The target is an HxlR family transcriptional regulator from Bacteroidota. The site considered here spans helices and neighboring loops, with a mix of nonpolar, polar and positively charged side chains.

Target sequence: MRKTTSTNYENQQQLEEYCDAAYALHCISGRWKLSLLVQLQQSDLRFSELRQALPLITERILSLQLKELETAGLISKQTGTTAGKNGAMAYTLSPGGKALAPVIKALANWGGAYKPLPAMV

The starting design, a helical minibinder of 81 residues: DEEAIRELKQQIRNVKRAYELLKNGKISEDTAQKVIAVAQFFAFKYKDVENEEVQELRKELKKRIKELQELLIEVAKAENQ

In silico complex, binder last:
Amino acid sequence: MRKTTSTNYENQQQLEEYCDAAYALHCISGRWKLSLLVQLQQSDLRFSELRQALPLITERILSLQLKELETAGLISKQTGTTAGKNGAMAYTLSPGGKALAPVIKALANWGGAYKPLPAMV
Amino acid sequence: DEEAIRELKQQIRNVKRAYELLKNGKISEDTAQKVIAVAQFFAFKYKDVENEEVQELRKELKKRIKELQELLIEVAKAENQ
């Protein structure tokens, strides 16, 4: 029994390292990461603006989620250049973050085609 | 722009269904948040399409997203009481 727990952990870690689909799903998993990526697809945003866009997220969770996305190379923190934001730091999508747009579309299309739909009220 | 119309109509259905399910406690707040995110993605994707029906569907979708977001906030506040 003890090898089962250790083996299962090693297998999941190895799968994520060698299975590109598992890695991609991890990058957009959870309650907040997809929402953050979608907000940043619309415009570059400061921390406070992301809080306003996602009013249920706490500052602590937002900070952790943004750090994870930045570590994954999907966003970066850069000086804003829009009117009224000179010199302010904002989050922006990296090229890798922008490249997730067709992935999001493909997942939505597959779900739309194949998920069961219960009768509407 | 047939693809845009089809996808926007599907997202409107998804958001309306999620609204009813969330109101009745049949889906989680996490699921509702994901429905909002996907719907927002499509609303933004087609923002520059010069087609009247597409833009009317975008307007309806954005209205439904706002309604679901407001319900989600109400549900989350009720659980904190």
């Amino acid at each position: 029994m003890r090898k089962t727990t250790s083996t299962n952990y090693e297998n999941q870690q190895q799968l994520e390292e060698y299975c590109d689909a598992a890695y991609a799903l991890h990058c957009i998993s959870g309650r907040w990461k997809l929402s953050l990526l979608v907000q940043l697809q619309q415009s570059d945003l400061r921390f406070s603006e992301l809080r306003q866009a996602l009013p249920l997220i706490t500052e602590r969770i937002l900070s952790l989620q943004l750090k994870e996305l930045e570590t994954a190379g999907l966003i970066s923190k850069q000086t804003g250049t829009t009117a009224g934001k000179n010199g302010a730091m904002a989050y922006t999508l990296s090229p890798g973050g922008k490249a997730l747009a067709p992935v999001i579309k493909a997942l939505a299309n597959w779900g739309g085609a194949y998920k069961p739909l219960p009768a509407m009220v | 722009d047939e693809e845009a119309i089809r996808e926007l109509k599907q997202q409107i259905r998804n958001v309306k269904r999620a609204y009813e399910l969330l109101k009745n406690g049949k889906i989680s707040e996490d699921t509702a948040q994901k429905v909002i995110a996907v719907a927002q993605f499509f609303a933004f994707k087609y923002k520059d399409v010069e087609n009247e029906e597409v833009q009317e569907l975008r307007k309806e979708l954005k209205k439904r997203i706002k309604e679901l977001q407001e319900l989600l906030i109400e549900v989350a506040k009720a659980e904190n009481q």

Each design edits the best one so far, called the working design. All structures and effects on binding come from a computer model rather than from measurements.

## Design 1: F44W

F44W, in the binder's second helix, is predicted to be harmless but no help. The model cannot place the binder reliably with either ring, so there are no contacts to compare. The starting sequence remains the working design.

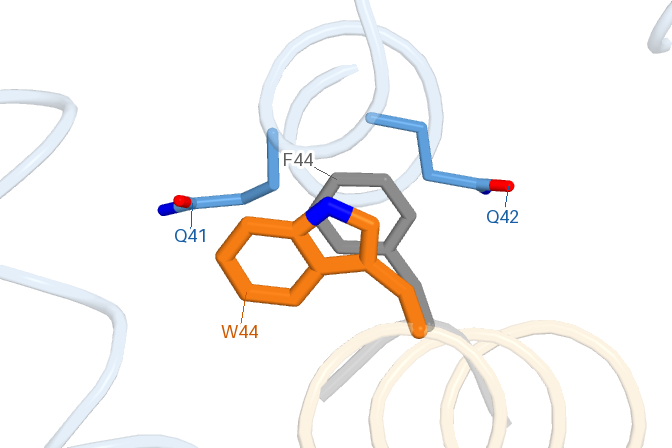
F44W beside target Gln41 and Gln42, with the old side chain gray, the new one orange and target residues blue. Dashes in these pictures mark polar contacts in a single prediction; only those that persist from model to model count as bonds in the text.

## Design 2: E7A

Computed binding goes down with E7A, and the edit is dropped. It removes a negative charge from the first helix, but with the binder's placement still uncertain, the cause is unclear.

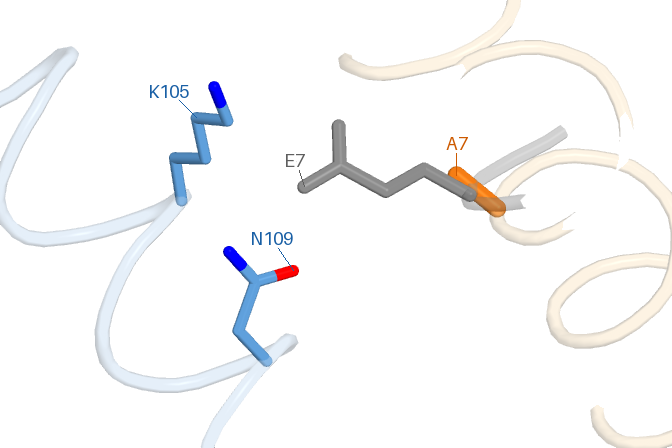
E7A with target Lys105 and Asn109.

## Design 3: D30E

D30E, early in the second helix, leaves computed binding about level. The model now places the longer acid against target Gly30 and Arg31, but the edit brings no clear gain and is not kept.

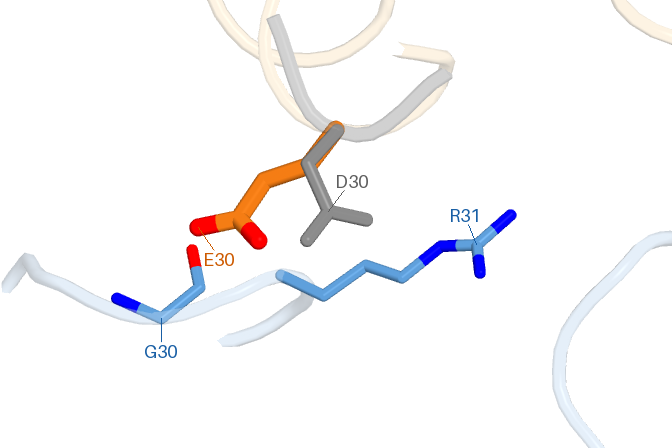
D30E with target Gly30 and Arg31.

## Design 4: Q33E/K45W

With Q33E/K45W, both in the second helix, the modelled interaction gets stronger. Where the working design had no settled position, binder Glu33 now forms a salt bridge with target Arg31 and rests against Trp32. Binder Trp45 lies on target Ala101 and Lys105.

Both make chemical sense: one pairs opposite charges, and the other swaps a positive charge near a target lysine for a broad ring. Neither can be credited alone, and both enter the working design.

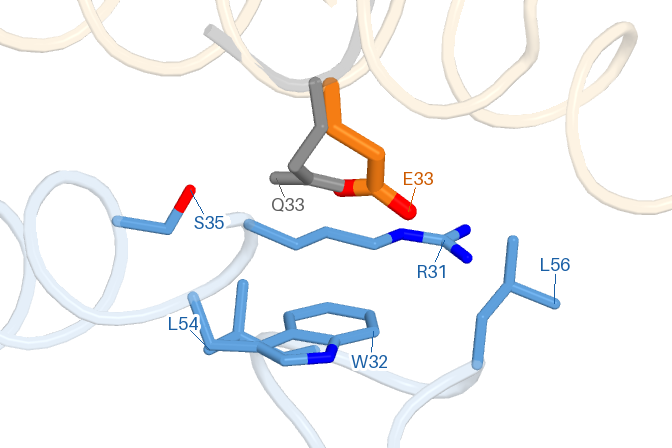
Q33E with target Arg31, Trp32, Ser35, Leu54 and Leu56.

## Design 5: E29S

E29S is predicted to be tolerated, without benefit, and is left out. This second-helix position trades a salt bridge with target Arg31 for a hydrogen bond to the same residue, suggesting that its charge is dispensable.

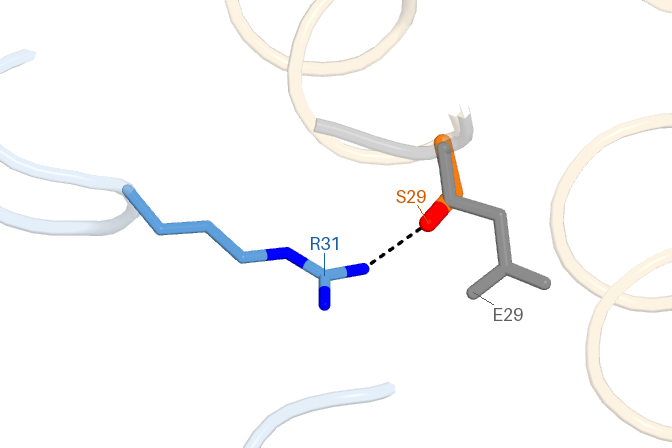
E29S with target Arg31.

## Design 6: F44W

On the current working design, F44W is predicted to be advantageous and is kept. Binder Phe44 lay against target Gln41 and Gln42. Tryptophan retains both, reaches Ala101 and hydrogen-bonds to the Gln41 backbone, which phenylalanine's ring cannot do. The same edit made no difference in design 1, perhaps because it needs a well-seated binder.

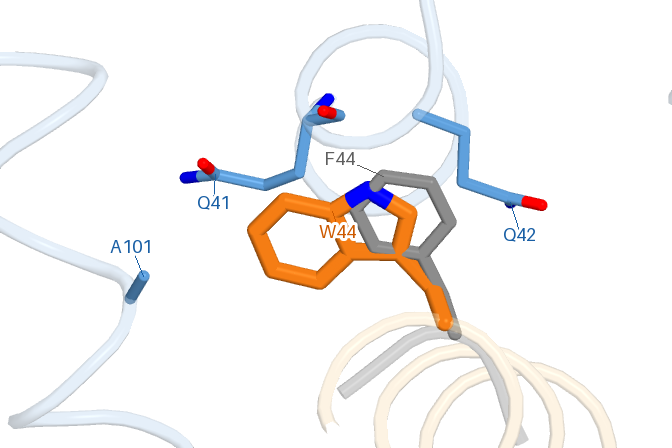
F44W with target Gln41, Gln42 and Ala101.

## Design 7: F41N

F41N makes the binder less likely to bind, by the model, and is discarded. In the second helix, Phe41 covers target Val38, Ala101, Ile104 and Lys105. Asparagine hydrogen-bonds to target Gln41 and the Ala101 backbone but loses Val38 and Lys105. Polar bonds seem a poor exchange for covering this largely nonpolar patch.

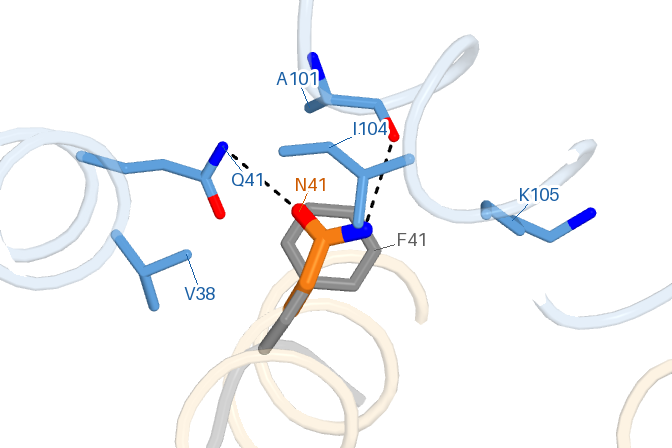
F41N with target Val38, Gln41, Ala101, Ile104 and Lys105.

## Design 8: A37M

The modelled interaction gets weaker with A37M, so alanine stays. Binder Ala37, midway along the second helix, sits against target Leu34 and Ser35. Methionine adds Val38, but binder Glu33 loses target Arg31 and Trp32, and binder Ala76 loses target Leu56. The extra bulk may shift the binder on the surface.

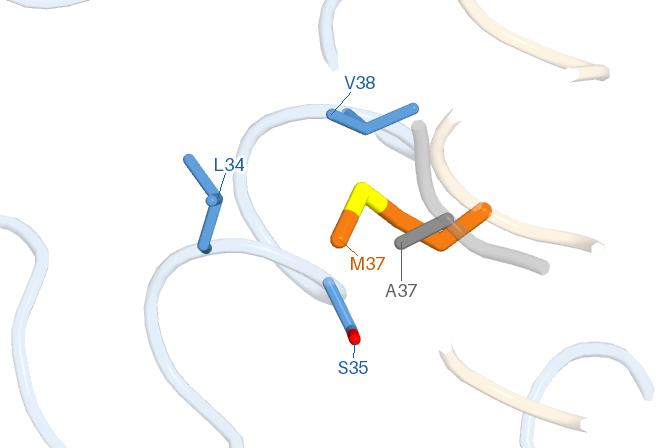
A37M with target Leu34, Ser35 and Val38.

## Design 9: F41L

Computed binding goes up with F41L, which joins the working design. Leucine touches the same target residues as phenylalanine: Val38, Ala101, Ile104 and Lys105. Meanwhile binder Lys34, Phe42 and Trp45 gain contacts with target Leu34, Asn109 and Pro102, respectively. A smaller side chain may let the helix settle, provided it keeps the nonpolar coverage that asparagine gave up.

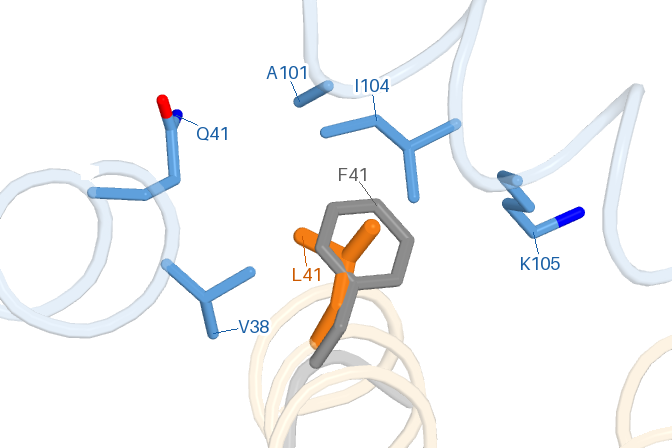
F41L with target Val38, Ala101, Ile104 and Lys105.

## Design 10: E7L

E7L is predicted to be harmful and is set aside. Binder Glu7 makes a salt bridge with target Lys105 and a hydrogen bond to Asn109. Leucine still touches Asn109 but can form neither bond, which probably explains the decline. Binder Glu3 also loses its bridge to Lys105.

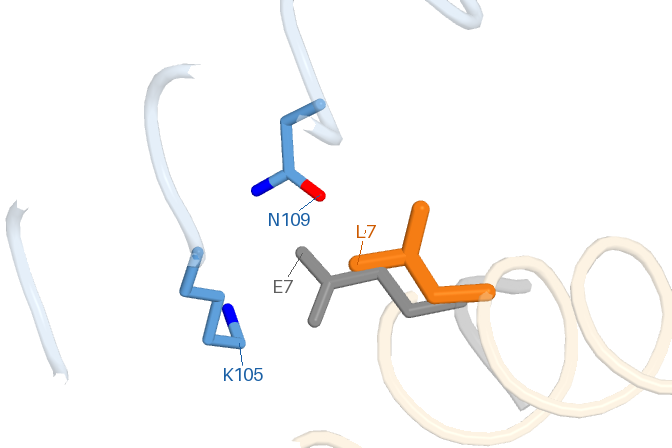
E7L with target Lys105 and Asn109.

## Design 11: A37G

A37G lowers computed binding and is not kept. In the working design, the alanine's methyl group meets target Leu34, Ser35 and Val38, whereas glycine only grazes Val38 and tends to destabilize helices. Since methionine also fared worse, this spot appears to suit a small side chain.

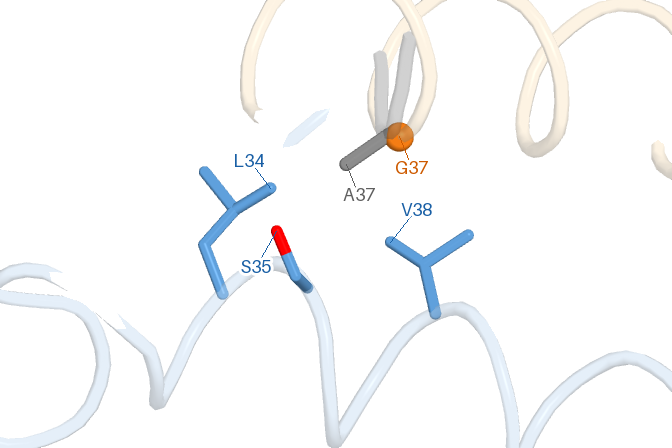
A37G with target Leu34, Ser35 and Val38.

## Design 12: W44N

W44N is predicted to be damaging, so tryptophan stays. Binder Trp44 spans target Gln41 and Gln42, while asparagine reaches only Gln42. Although glutamines are polar, they seem better served here by a wide ring than by a small polar partner.

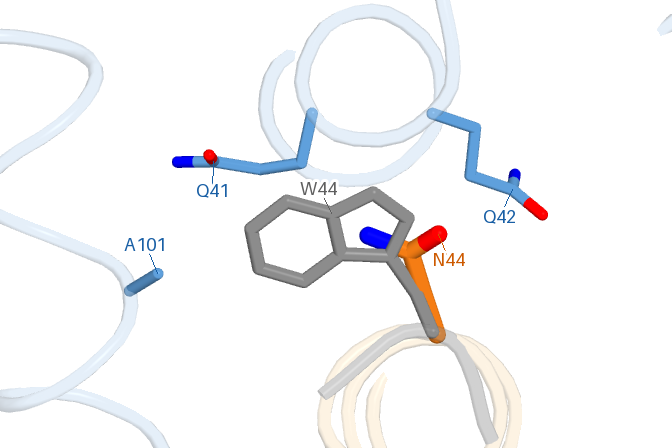
W44N with target Gln41, Gln42 and Ala101.

## Design 13: W45Q

The model rates W45Q less likely to bind, and it is dropped. Binder Trp45 covers target Ala101, Pro102 and Lys105. Glutamine keeps only Lys105, which in turn loses contact with binder Glu3 and Tyr46. The ring probably suits the nonpolar alanine and proline better than an amide does.

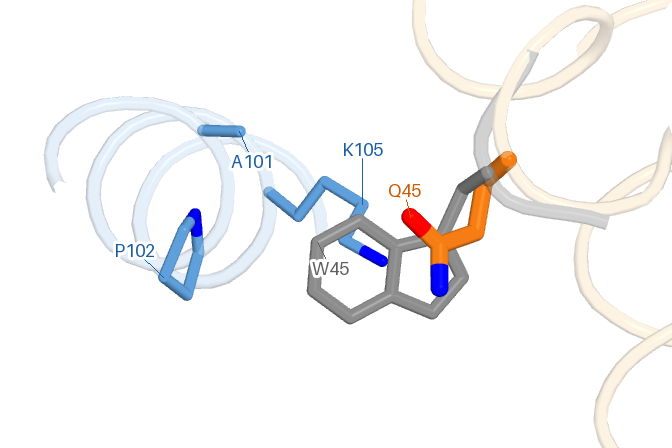
W45Q with target Ala101, Pro102 and Lys105.

## Design 14: L72I

L72I, in the third helix, is predicted to be neutral, and the working design keeps leucine. Both side chains rest on target Leu56, in keeping with their similar size and nonpolar character.

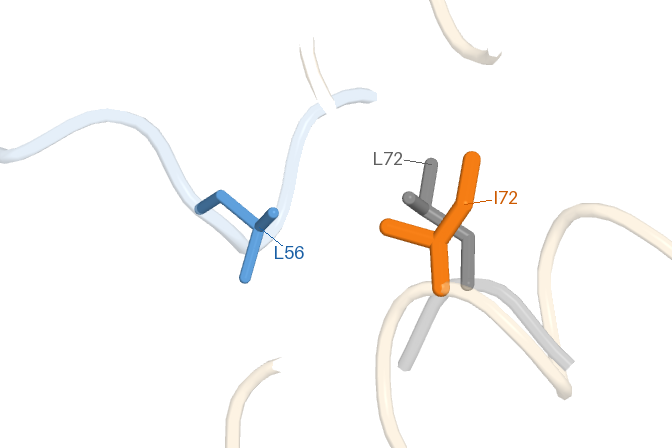
L72I with target Leu56.

## Design 15: E7Q

With E7Q, the modelled interaction gets weaker, and glutamate is retained. Glutamine has nearly the same shape and hydrogen-bonds to target Lys105 and Asn109, but it cannot reproduce the salt bridge to Lys105. This suggests that the negative charge itself matters.

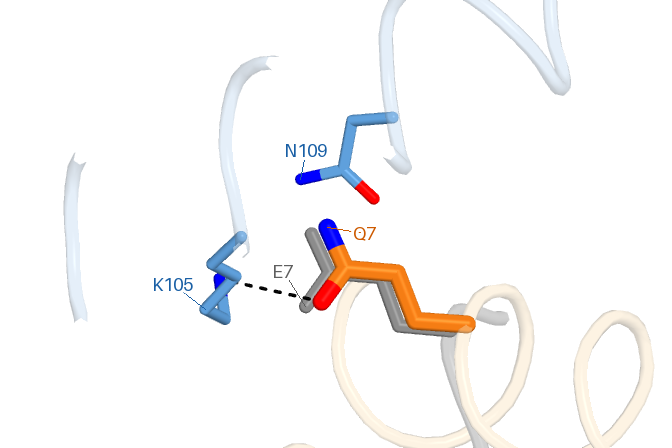
E7Q with target Lys105 and Asn109.

## Design 16: E7A/K34E

E7A/K34E sends computed binding sharply down, and neither edit is kept. Binder Ala7 gives up the bonds to target Lys105 and Asn109. In the second helix, binder Lys34 had hydrogen-bonded to the backbone of target Gly30 and leaned on Leu34. Glutamate cannot donate that bond and only brushes the area. Both losses may contribute, but K34E is not tested alone, so its share is unknown.

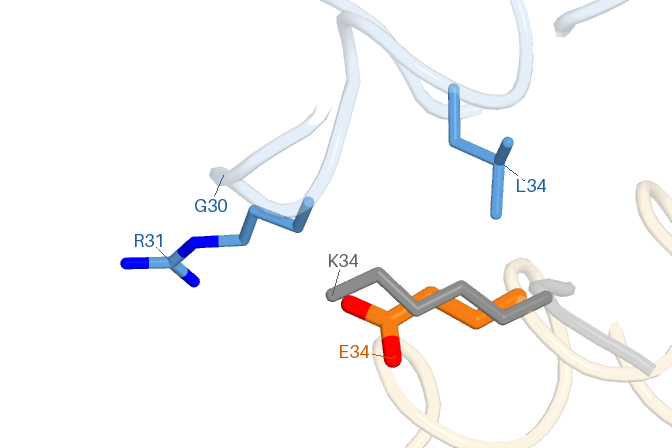
K34E with target Gly30, Arg31 and Leu34.

## Design 17: W44T

W44T is predicted to be harmful and is rejected. Like asparagine, threonine holds on to target Gln42 but loses Gln41, again pointing to the value of a large ring. A salt bridge gained between binder Glu29 and target Arg31 does not make up the difference.

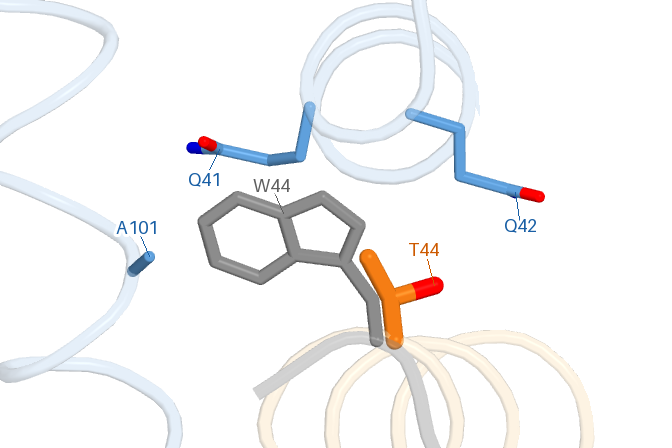
W44T with target Gln41, Gln42 and Ala101.

## Design 18: L72E

Computed binding holds about steady with L72E, which is not adopted. Glutamate touches target Leu56 as leucine did, so the position appears permissive. Binder Glu3 and Glu33 lose their salt bridges, while Glu33 gains a hydrogen bond to target Ser35, hinting that neither bridge is essential.

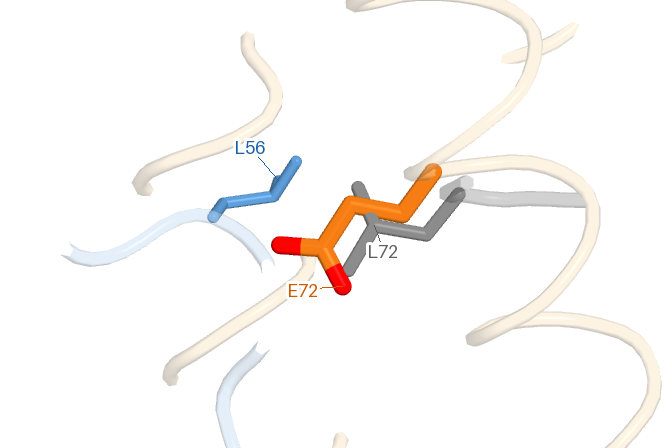
L72E with target Leu56.

## Design 19: D30E

On the current working design, D30E is predicted to be helpful and is carried forward, although it was neutral in design 3. Binder Asp30 both touched target Arg31 and formed a salt bridge with it, while Glu30 only touches it. These contacts do not explain the gain.

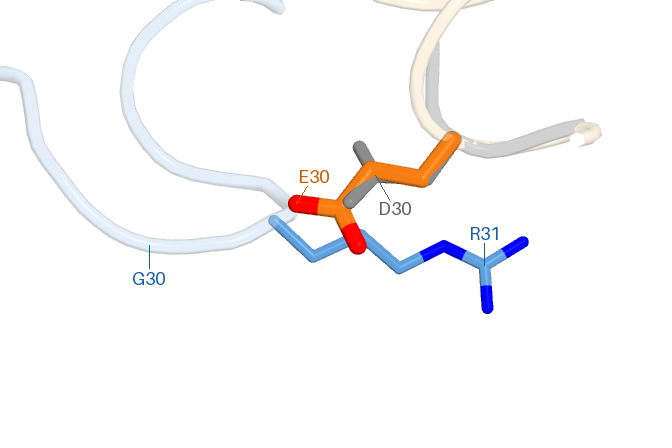
D30E with target Gly30 and Arg31.

## What this target wants

The best design overall is design 19, which carries D30E/Q33E/F41L/F44W/K45W. The model places it confidently and rates it far more likely to bind than the start.

Its sequence: DEEAIRELKQQIRNVKRAYELLKNGKISEETAEKVIAVAQLFAWWYKDVENEEVQELRKELKKRIKELQELLIEVAKAENQ

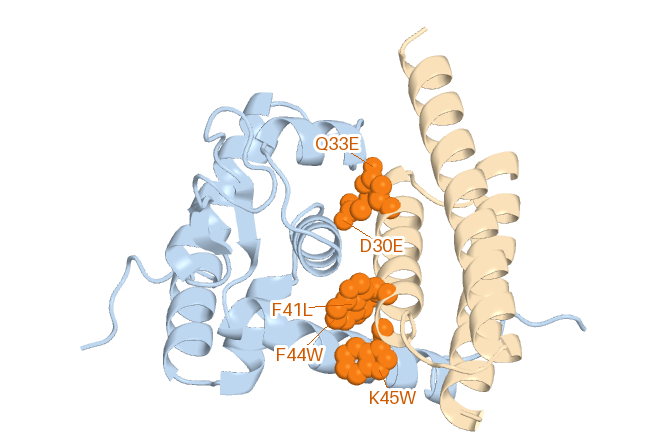
The whole final complex, with the target pale blue, the binder pale orange and side chains that differ from the start as orange spheres.

The predictions favor an interface built on the binder's second helix. They prefer a small alanine at 37 against target Leu34 and Ser35, and leucine at 41 on the patch around target Val38, Ala101 and Ile104. Tryptophans suit both 44, across target Gln41 and Gln42, and 45, over target Ala101, Pro102 and Lys105.

Around that core, they favor a negative charge at binder position 7, facing target Lys105 and Asn109. The best design also sets glutamates at 30 and 33 beside target Arg31 and keeps binder Lys34 by the target's Gly30 backbone, though the separate worth of positions 33 and 34 is untested. Binder positions 29 and 72 tolerate the replacements tried.

By the model, the things to avoid are an uncharged residue at 7, bulk or glycine at 37, and smaller polar side chains at 41, 44 or 45, even when they offer new hydrogen bonds.